# Fitting a minibinder to a Corynebacterium DUF4274 protein

The binder covers an acidic surface of the Corynebacterium DUF4274 domain-containing protein, where aspartates and glutamates surround exposed aromatic rings. All structures and outcomes here come from computation, with nothing measured in a lab.

Target: MTDDAESLQVRLMQQFLDEAGPVEWLVVVTTMNYDYSAELAEWMASHPRLDRASALALYWYSQPGFMQEYPSEDDVPDFARGSWRIIHHLQERLTGGELVDGGIAFDPQDDDGQDWTGEARNGADVAWQIPEELFRAVPGQEINTGDYAADHEWEDGMPPAVWEVLEEAFDDWDDDEDD

Starting binder, 75 residues: MSVLEKVLEATYEKSEDKRNRIRLNLIVRANSEYIGNLESLSKFIEEISKAPIISDSTLDFINFLKFAKEKIEAQ

Predicted structure:
Amino acid sequence: MTDDAESLQVRLMQQFLDEAGPVEWLVVVTTMNYDYSAELAEWMASHPRLDRASALALYWYSQPGFMQEYPSEDDVPDFARGSWRIIHHLQERLTGGELVDGGIAFDPQDDDGQDWTGEARNGADVAWQIPEELFRAVPGQEINTGDYAADHEWEDGMPPAVWEVLEEAFDDWDDDEDD
Amino acid sequence: MSVLEKVLEATYEKSEDKRNRIRLNLIVRANSEYIGNLESLSKFIEEISKAPIISDSTLDFINFLKFAKEKIEAQ
């Protein structure tokens, strides 16, 4: 049975992440392509081994400020409902103290110079407030995820071995297309 | 061919960079339920263009969808 490209990409990344540590999880969160990673991101958000730093990064990368105008999932545009579920699930996990300490850091106000918290609309005419504790950094070992990805030749949050499989599968489809 | 199938076919032609073709193909597949016809495609382009932060990848995708839509309309 031949998988389509999206199902294959998700399965390969889930297999990789099941054997990976917090450093690799954080690199995936901060470097993956969110335009096609909704299913993977939602799986990561519910994973029992998700560490606090990766969770906080996933939360802010999911653009909670955009979601603040919507009082419920049903009010969110269909294409963005996955991000709504991720954001609200992670709010519960981050404030509930259920996440493991991965020993690594993430600062939503200084992510390699990017301040993600500037997107927050707390205090404006919005439907809900981002909990104050989510603006604070997770302490730990600092990881430059851009350097990590460059040094290991990752692209779109995926290691070369995953890309090699996708490229081969894509060649099979492209050959059919050229005729 | 359906609009979705035509948009998917266009991902194989858009870029000389193979990984960029794969990236576009993955994004189209992940959003296939919004690309069923020209009306839904037009609405989808409009909606994703309103995002408060549009990455380079998202901008490339928007421009690709506009390209694909124009190609289909010319037929």

Each candidate is made from and compared with the reference, the best design so far. Replaced residues are always the binder's, and the partners they contact are the target's.

## 1. Y12→M/K18→H

Binder Y12 lies against target F170, W173, D174 and E177, while K18 contacts E167 and F170 and pairs with D171. Can methionine and histidine stand in?

Result: This is a far poorer predicted binder, with no reliable placement. Losing an aromatic ring and a salt bridge together may explain it.

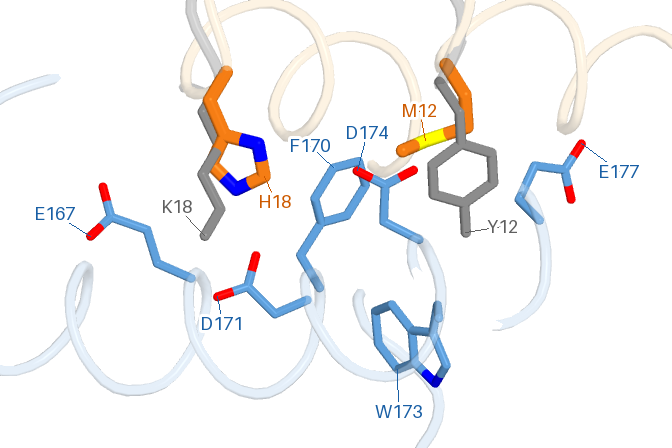
Y12→M/K18→H on the reference pose near target E167, F170 and D171, with old side chains gray, new ones orange and target residues blue. Here and below, any dashes link polar atoms that lie close in one sampled model; the discussion ignores those that don't recur across predictions.

## 2. I54→R/T58→R

Loop residue I54 has no steady partner, and T58 in helix 4 hydrogen-bonds to target D35. What do two arginines do?

Result: The pair is computed to be favorable, and this candidate becomes the reference. R54 forms a salt bridge with target E119, hydrogen-bonds to the W60 and Y61 backbones, and rests against Q63 and W116. R58 pairs with D35. Long, positive side chains seem to suit these acidic sites, though neither can be credited alone.

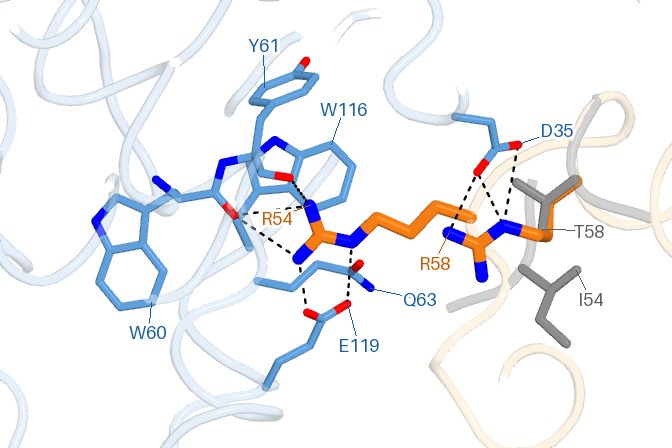
I54→R/T58→R with target D35, W60, Y61, Q63, W116 and E119.

## 3. R23→K/E47→Q

R23 in helix 2 pairs with target E155 and D156, and E47 in helix 3 touches F79. Do conservative replacements matter here?

Result: Predicted binding is about the same, and the reference stays. K23 keeps both salt bridges and touches W163, while Q47 still meets F79. Either positive side chain apparently serves at 23.

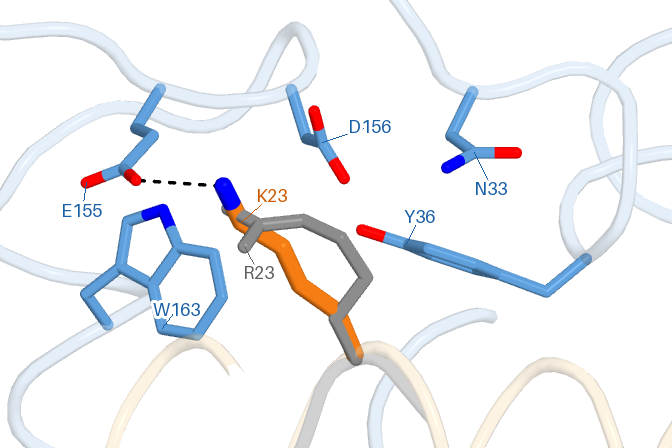
R23→K with target E155, D156 and W163.

## 4. R29→L/Y34→F/R54→G/L59→K

R29 grazes target A5 and E6, Y34 contacts D78 and F79, R54 pairs with E119, and L59 has no steady partner. What if all four change?

Result: The set is predicted to destabilize the complex greatly, leaving no dependable pose. Glycine removes the whole R54 side chain, a plausible cause, although the other replacements may contribute.

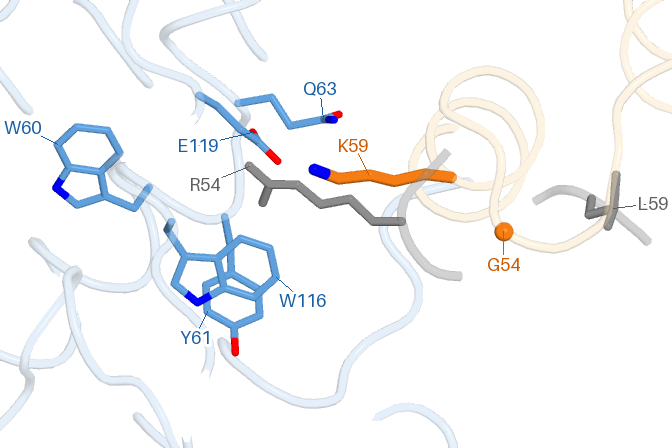
R54→G/L59→K on the reference pose near target W60, W116 and E119.

## 5. I27→A/R29→L/R54→Y/R58→G

I27 sits against target D35 and Y36, R29 brushes A5 and E6, and R54 and R58 pair with E119 and D35. How does an uncharged set fare?

Result: It is computed to be strongly unfavorable. The binder shifts, A27 only skims D35, and the other three lack steady contacts. The lost salt bridges are the likeliest explanation.

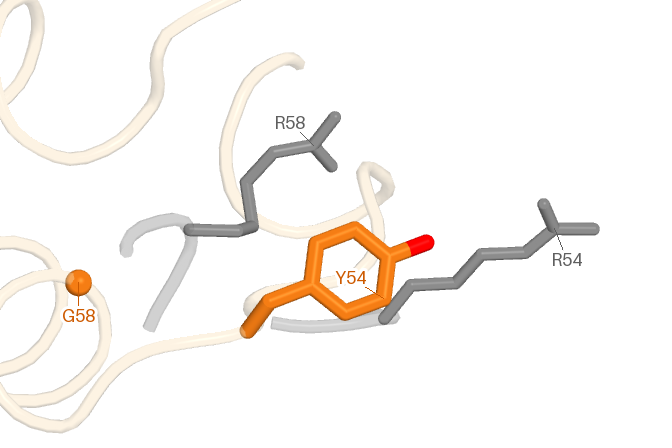
R54→Y/R58→G, with the reference laid onto the candidate's pose.

## 6. L26→N/R58→Q

L26 in helix 2 nestles against target A5, E6 and Y36, while R58 pairs with D35. Can neutral amides fill these roles?

Result: The candidate is a much poorer predicted binder. N26 retains A5 and Y36 and hydrogen-bonds to Q9, but Q58 hardly reaches D35. The new bond probably cannot offset the lost charge and hydrophobic surface.

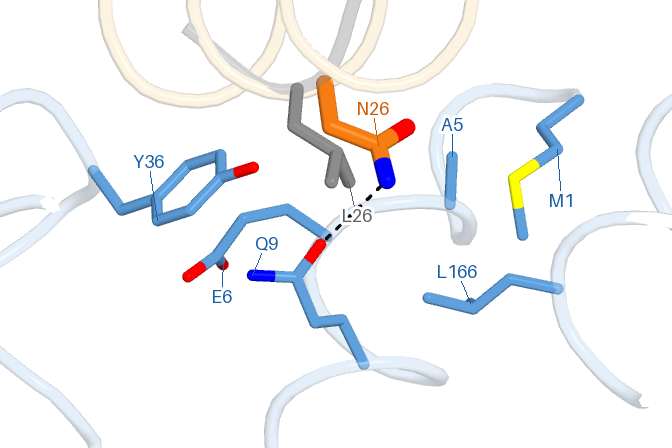
L26→N with target A5, E6, Q9 and Y36.

## 7. R29→L/F44→L

R29 lightly touches target A5 and E6, and F44 in helix 3 meets F79. What does leucine do at both positions?

Result: The change is computed to be highly unfavorable, and no trustworthy pose emerges. Losing the aromatic contact may matter, as may removing a positive charge near an acidic surface.

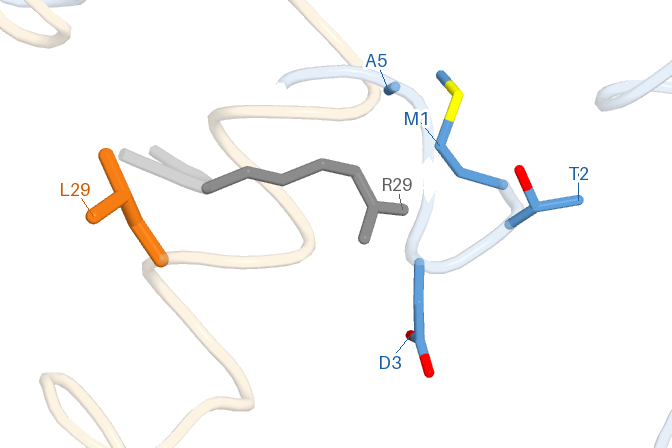
R29→L on the reference pose near target M1, T2, D3 and A5.

## 8. R21→L/R23→F

R21 leans on target F170, and R23 bridges E155 and D156. Can helix 2 use hydrophobic residues here?

Result: They are predicted to destabilize the complex severely, and the binder's placement becomes uncertain. Phenylalanine cannot pair with the two carboxylates, which probably contributes.

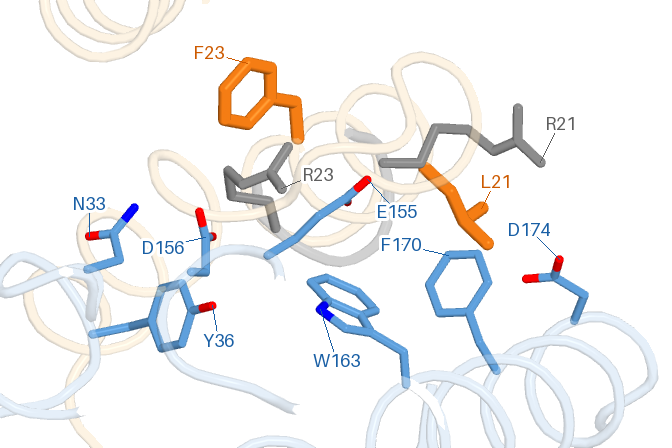
R21→L/R23→F on the reference pose near target E155, D156 and F170.

## 9. R29→K/E47→D

R29 skims target A5 and E6, while E47 lies on F79. What happens with shorter side chains of the same charge?

Result: The computed effect is neutral, so the reference stands. K29 grazes E6 and W173, and D47 keeps the F79 contact. Exact length seems unimportant at these positions.

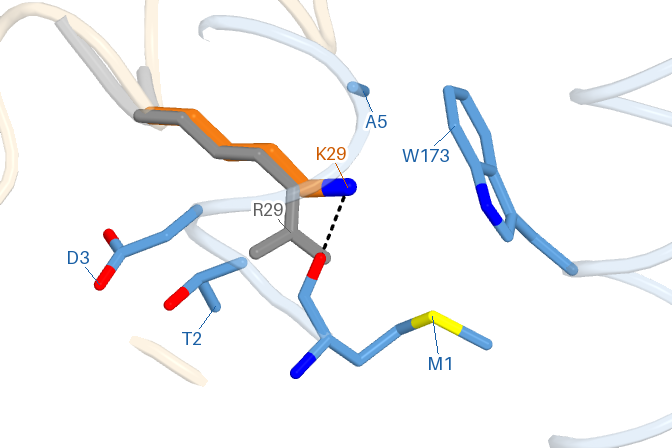
R29→K with target D3, A5 and W173.

## 10. R21→F/I22→Y

R21 touches target F170, and I22 fits among W163, E167 and F170. Does this aromatic patch suit aromatic partners?

Result: A far poorer predicted binder emerges, without a reliable pose. Tyrosine may be too bulky for the space isoleucine fills, and position 21 also loses its charge.

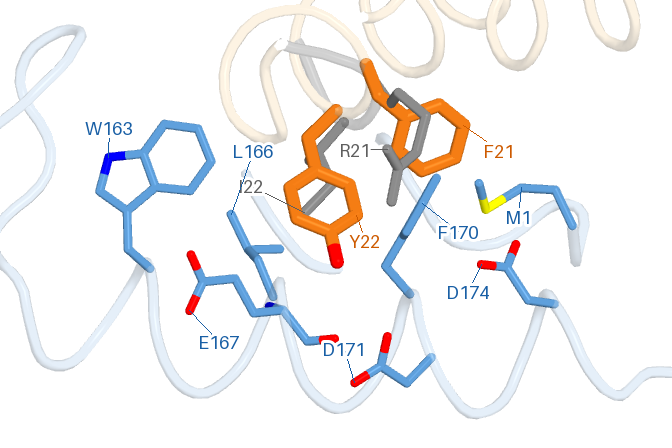
R21→F/I22→Y on the reference pose near target W163, E167 and F170.

## 11. Y34→F/R54→K

Y34 contacts target F79 and hydrogen-bonds to the D78 backbone. R54 engages E119 and the W60 and Y61 backbones. Can close chemical relatives substitute?

Result: Together they are computed to be very unfavorable, and no pose can be trusted. Lysine keeps the charge but may fail to reproduce the hydrogen bonds of arginine's broad guanidinium group. This candidate alone cannot separate the two replacements.

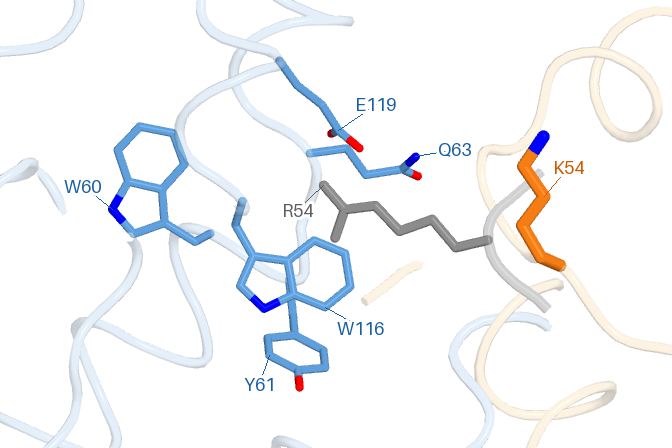
R54→K on the reference pose near target W60, Y61 and E119.

## 12. S15→A/I27→A/Y34→F/E47→Q

Loop residue S15 has no steady partner, I27 touches target D35 and Y36, Y34 bonds to the D78 backbone, and E47 meets F79. What follows from trimming three side chains and neutralizing the fourth?

Result: The combination is predicted to stabilize the complex and becomes the reference. A15 stays unengaged, A27 keeps D35, F34 lies on D78 and F79 without the hydrogen bond, and Q47 keeps F79. Binder F61 now touches D35, while R54 loses its Y61 bond. These contacts do not clearly explain the gain, though less negative charge may help. Since F34 is tolerated here, R54→K looks the likelier problem in candidate 11.

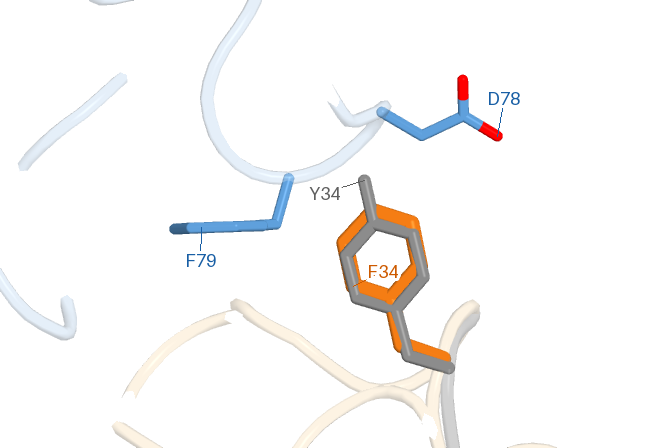
Y34→F with target D78 and F79.

## 13. L26→F/R54→H/R58→M/F61→Y

L26 contacts target A5, Q9 and Y36, R54 pairs with E119, and R58 and F61 meet D35. How do three new rings and a methionine fare?

Result: They give a much poorer predicted binder in a different pose. F26 moves to Q63, F66, M67 and F79, and the other three lose steady contact. Removing both arginines and enlarging position 26 probably undermine the original fit.

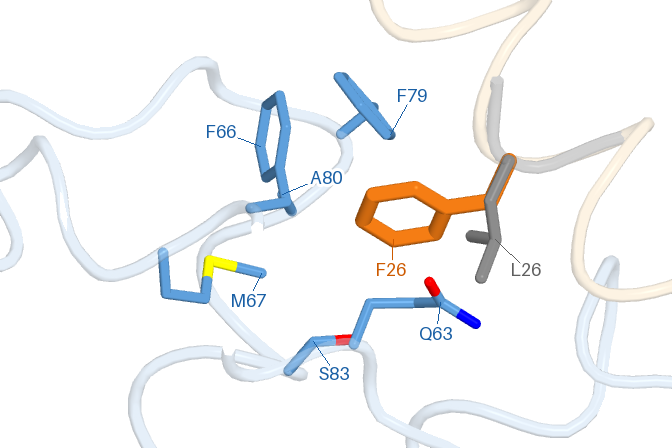
L26→F with target Q63, F66, M67 and F79.

## 14. I35→F/K43→R

Neither I35, in a loop, nor K43, in helix 3, steadily touches the target. Does enlarging them matter?

Result: Predicted binding is essentially unchanged, and the reference is kept. Neither new side chain finds a steady partner, which probably explains it.

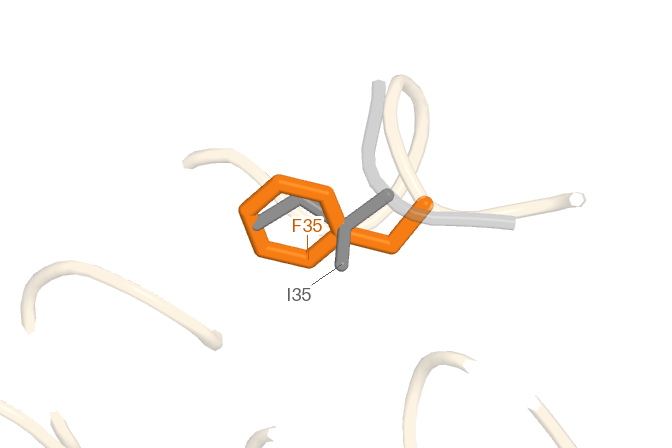
A close-up of I35→F.

## 15. S32→P/N37→S/Q47→E/N63→D

Q47 rests on target F79, while S32, N37 and N63 have no steady partners. What do these mostly peripheral replacements do?

Result: They are predicted to destabilize the complex sharply. The binder adopts another pose, with none of the four in steady contact. Proline may distort helix 2, and added negative charge may repel the target, although earlier references tolerate E47.

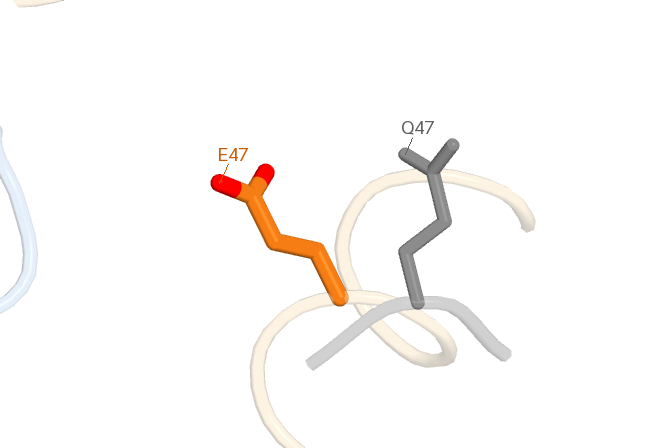
Q47→E, with the reference laid onto the candidate's pose.

## What does this target want from a binder?

Candidate 12 is the best predicted binder overall, differing from the start by S15→A/I27→A/Y34→F/E47→Q/I54→R/T58→R.

Final binder: MSVLEKVLEATYEKAEDKRNRIRLNLAVRANSEFIGNLESLSKFIEQISKAPIRSDSRLDFINFLKFAKEKIEAQ

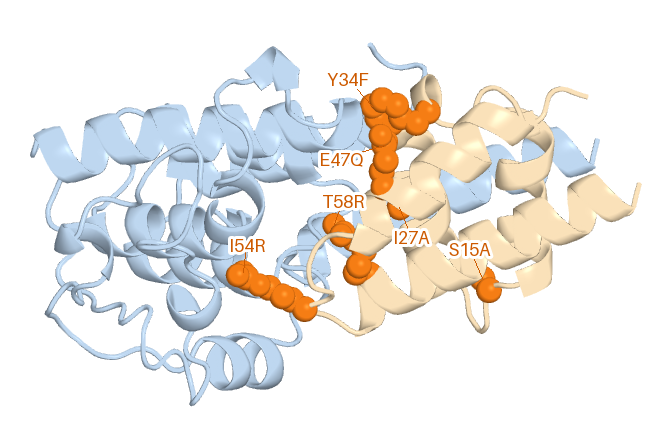
The final complex, with the target pale blue, the binder pale orange and side chains that differ from the start as orange spheres.

The predictions favor positive side chains facing the target's carboxylates: arginine at binder position 54 for E119 and the nearby backbone, arginine at 58 for D35, and arginine or lysine at 23 for E155 and D156. Binder K18, R19 and R21 supply further modelled salt bridges.

They also favor keeping aliphatic I22 against target W163 and F170, L26 against Y36, and aromatic rings at binder positions 34 and 44 beside F79. Position 47 accepts glutamine, glutamate or aspartate, and 27 can be small.

Because replacements always come in groups, the cautions are inferences: avoid replacing the arginines at 54 and 58, stripping positive charge from helix 2, crowding positions 22 and 26, or putting proline into that helix.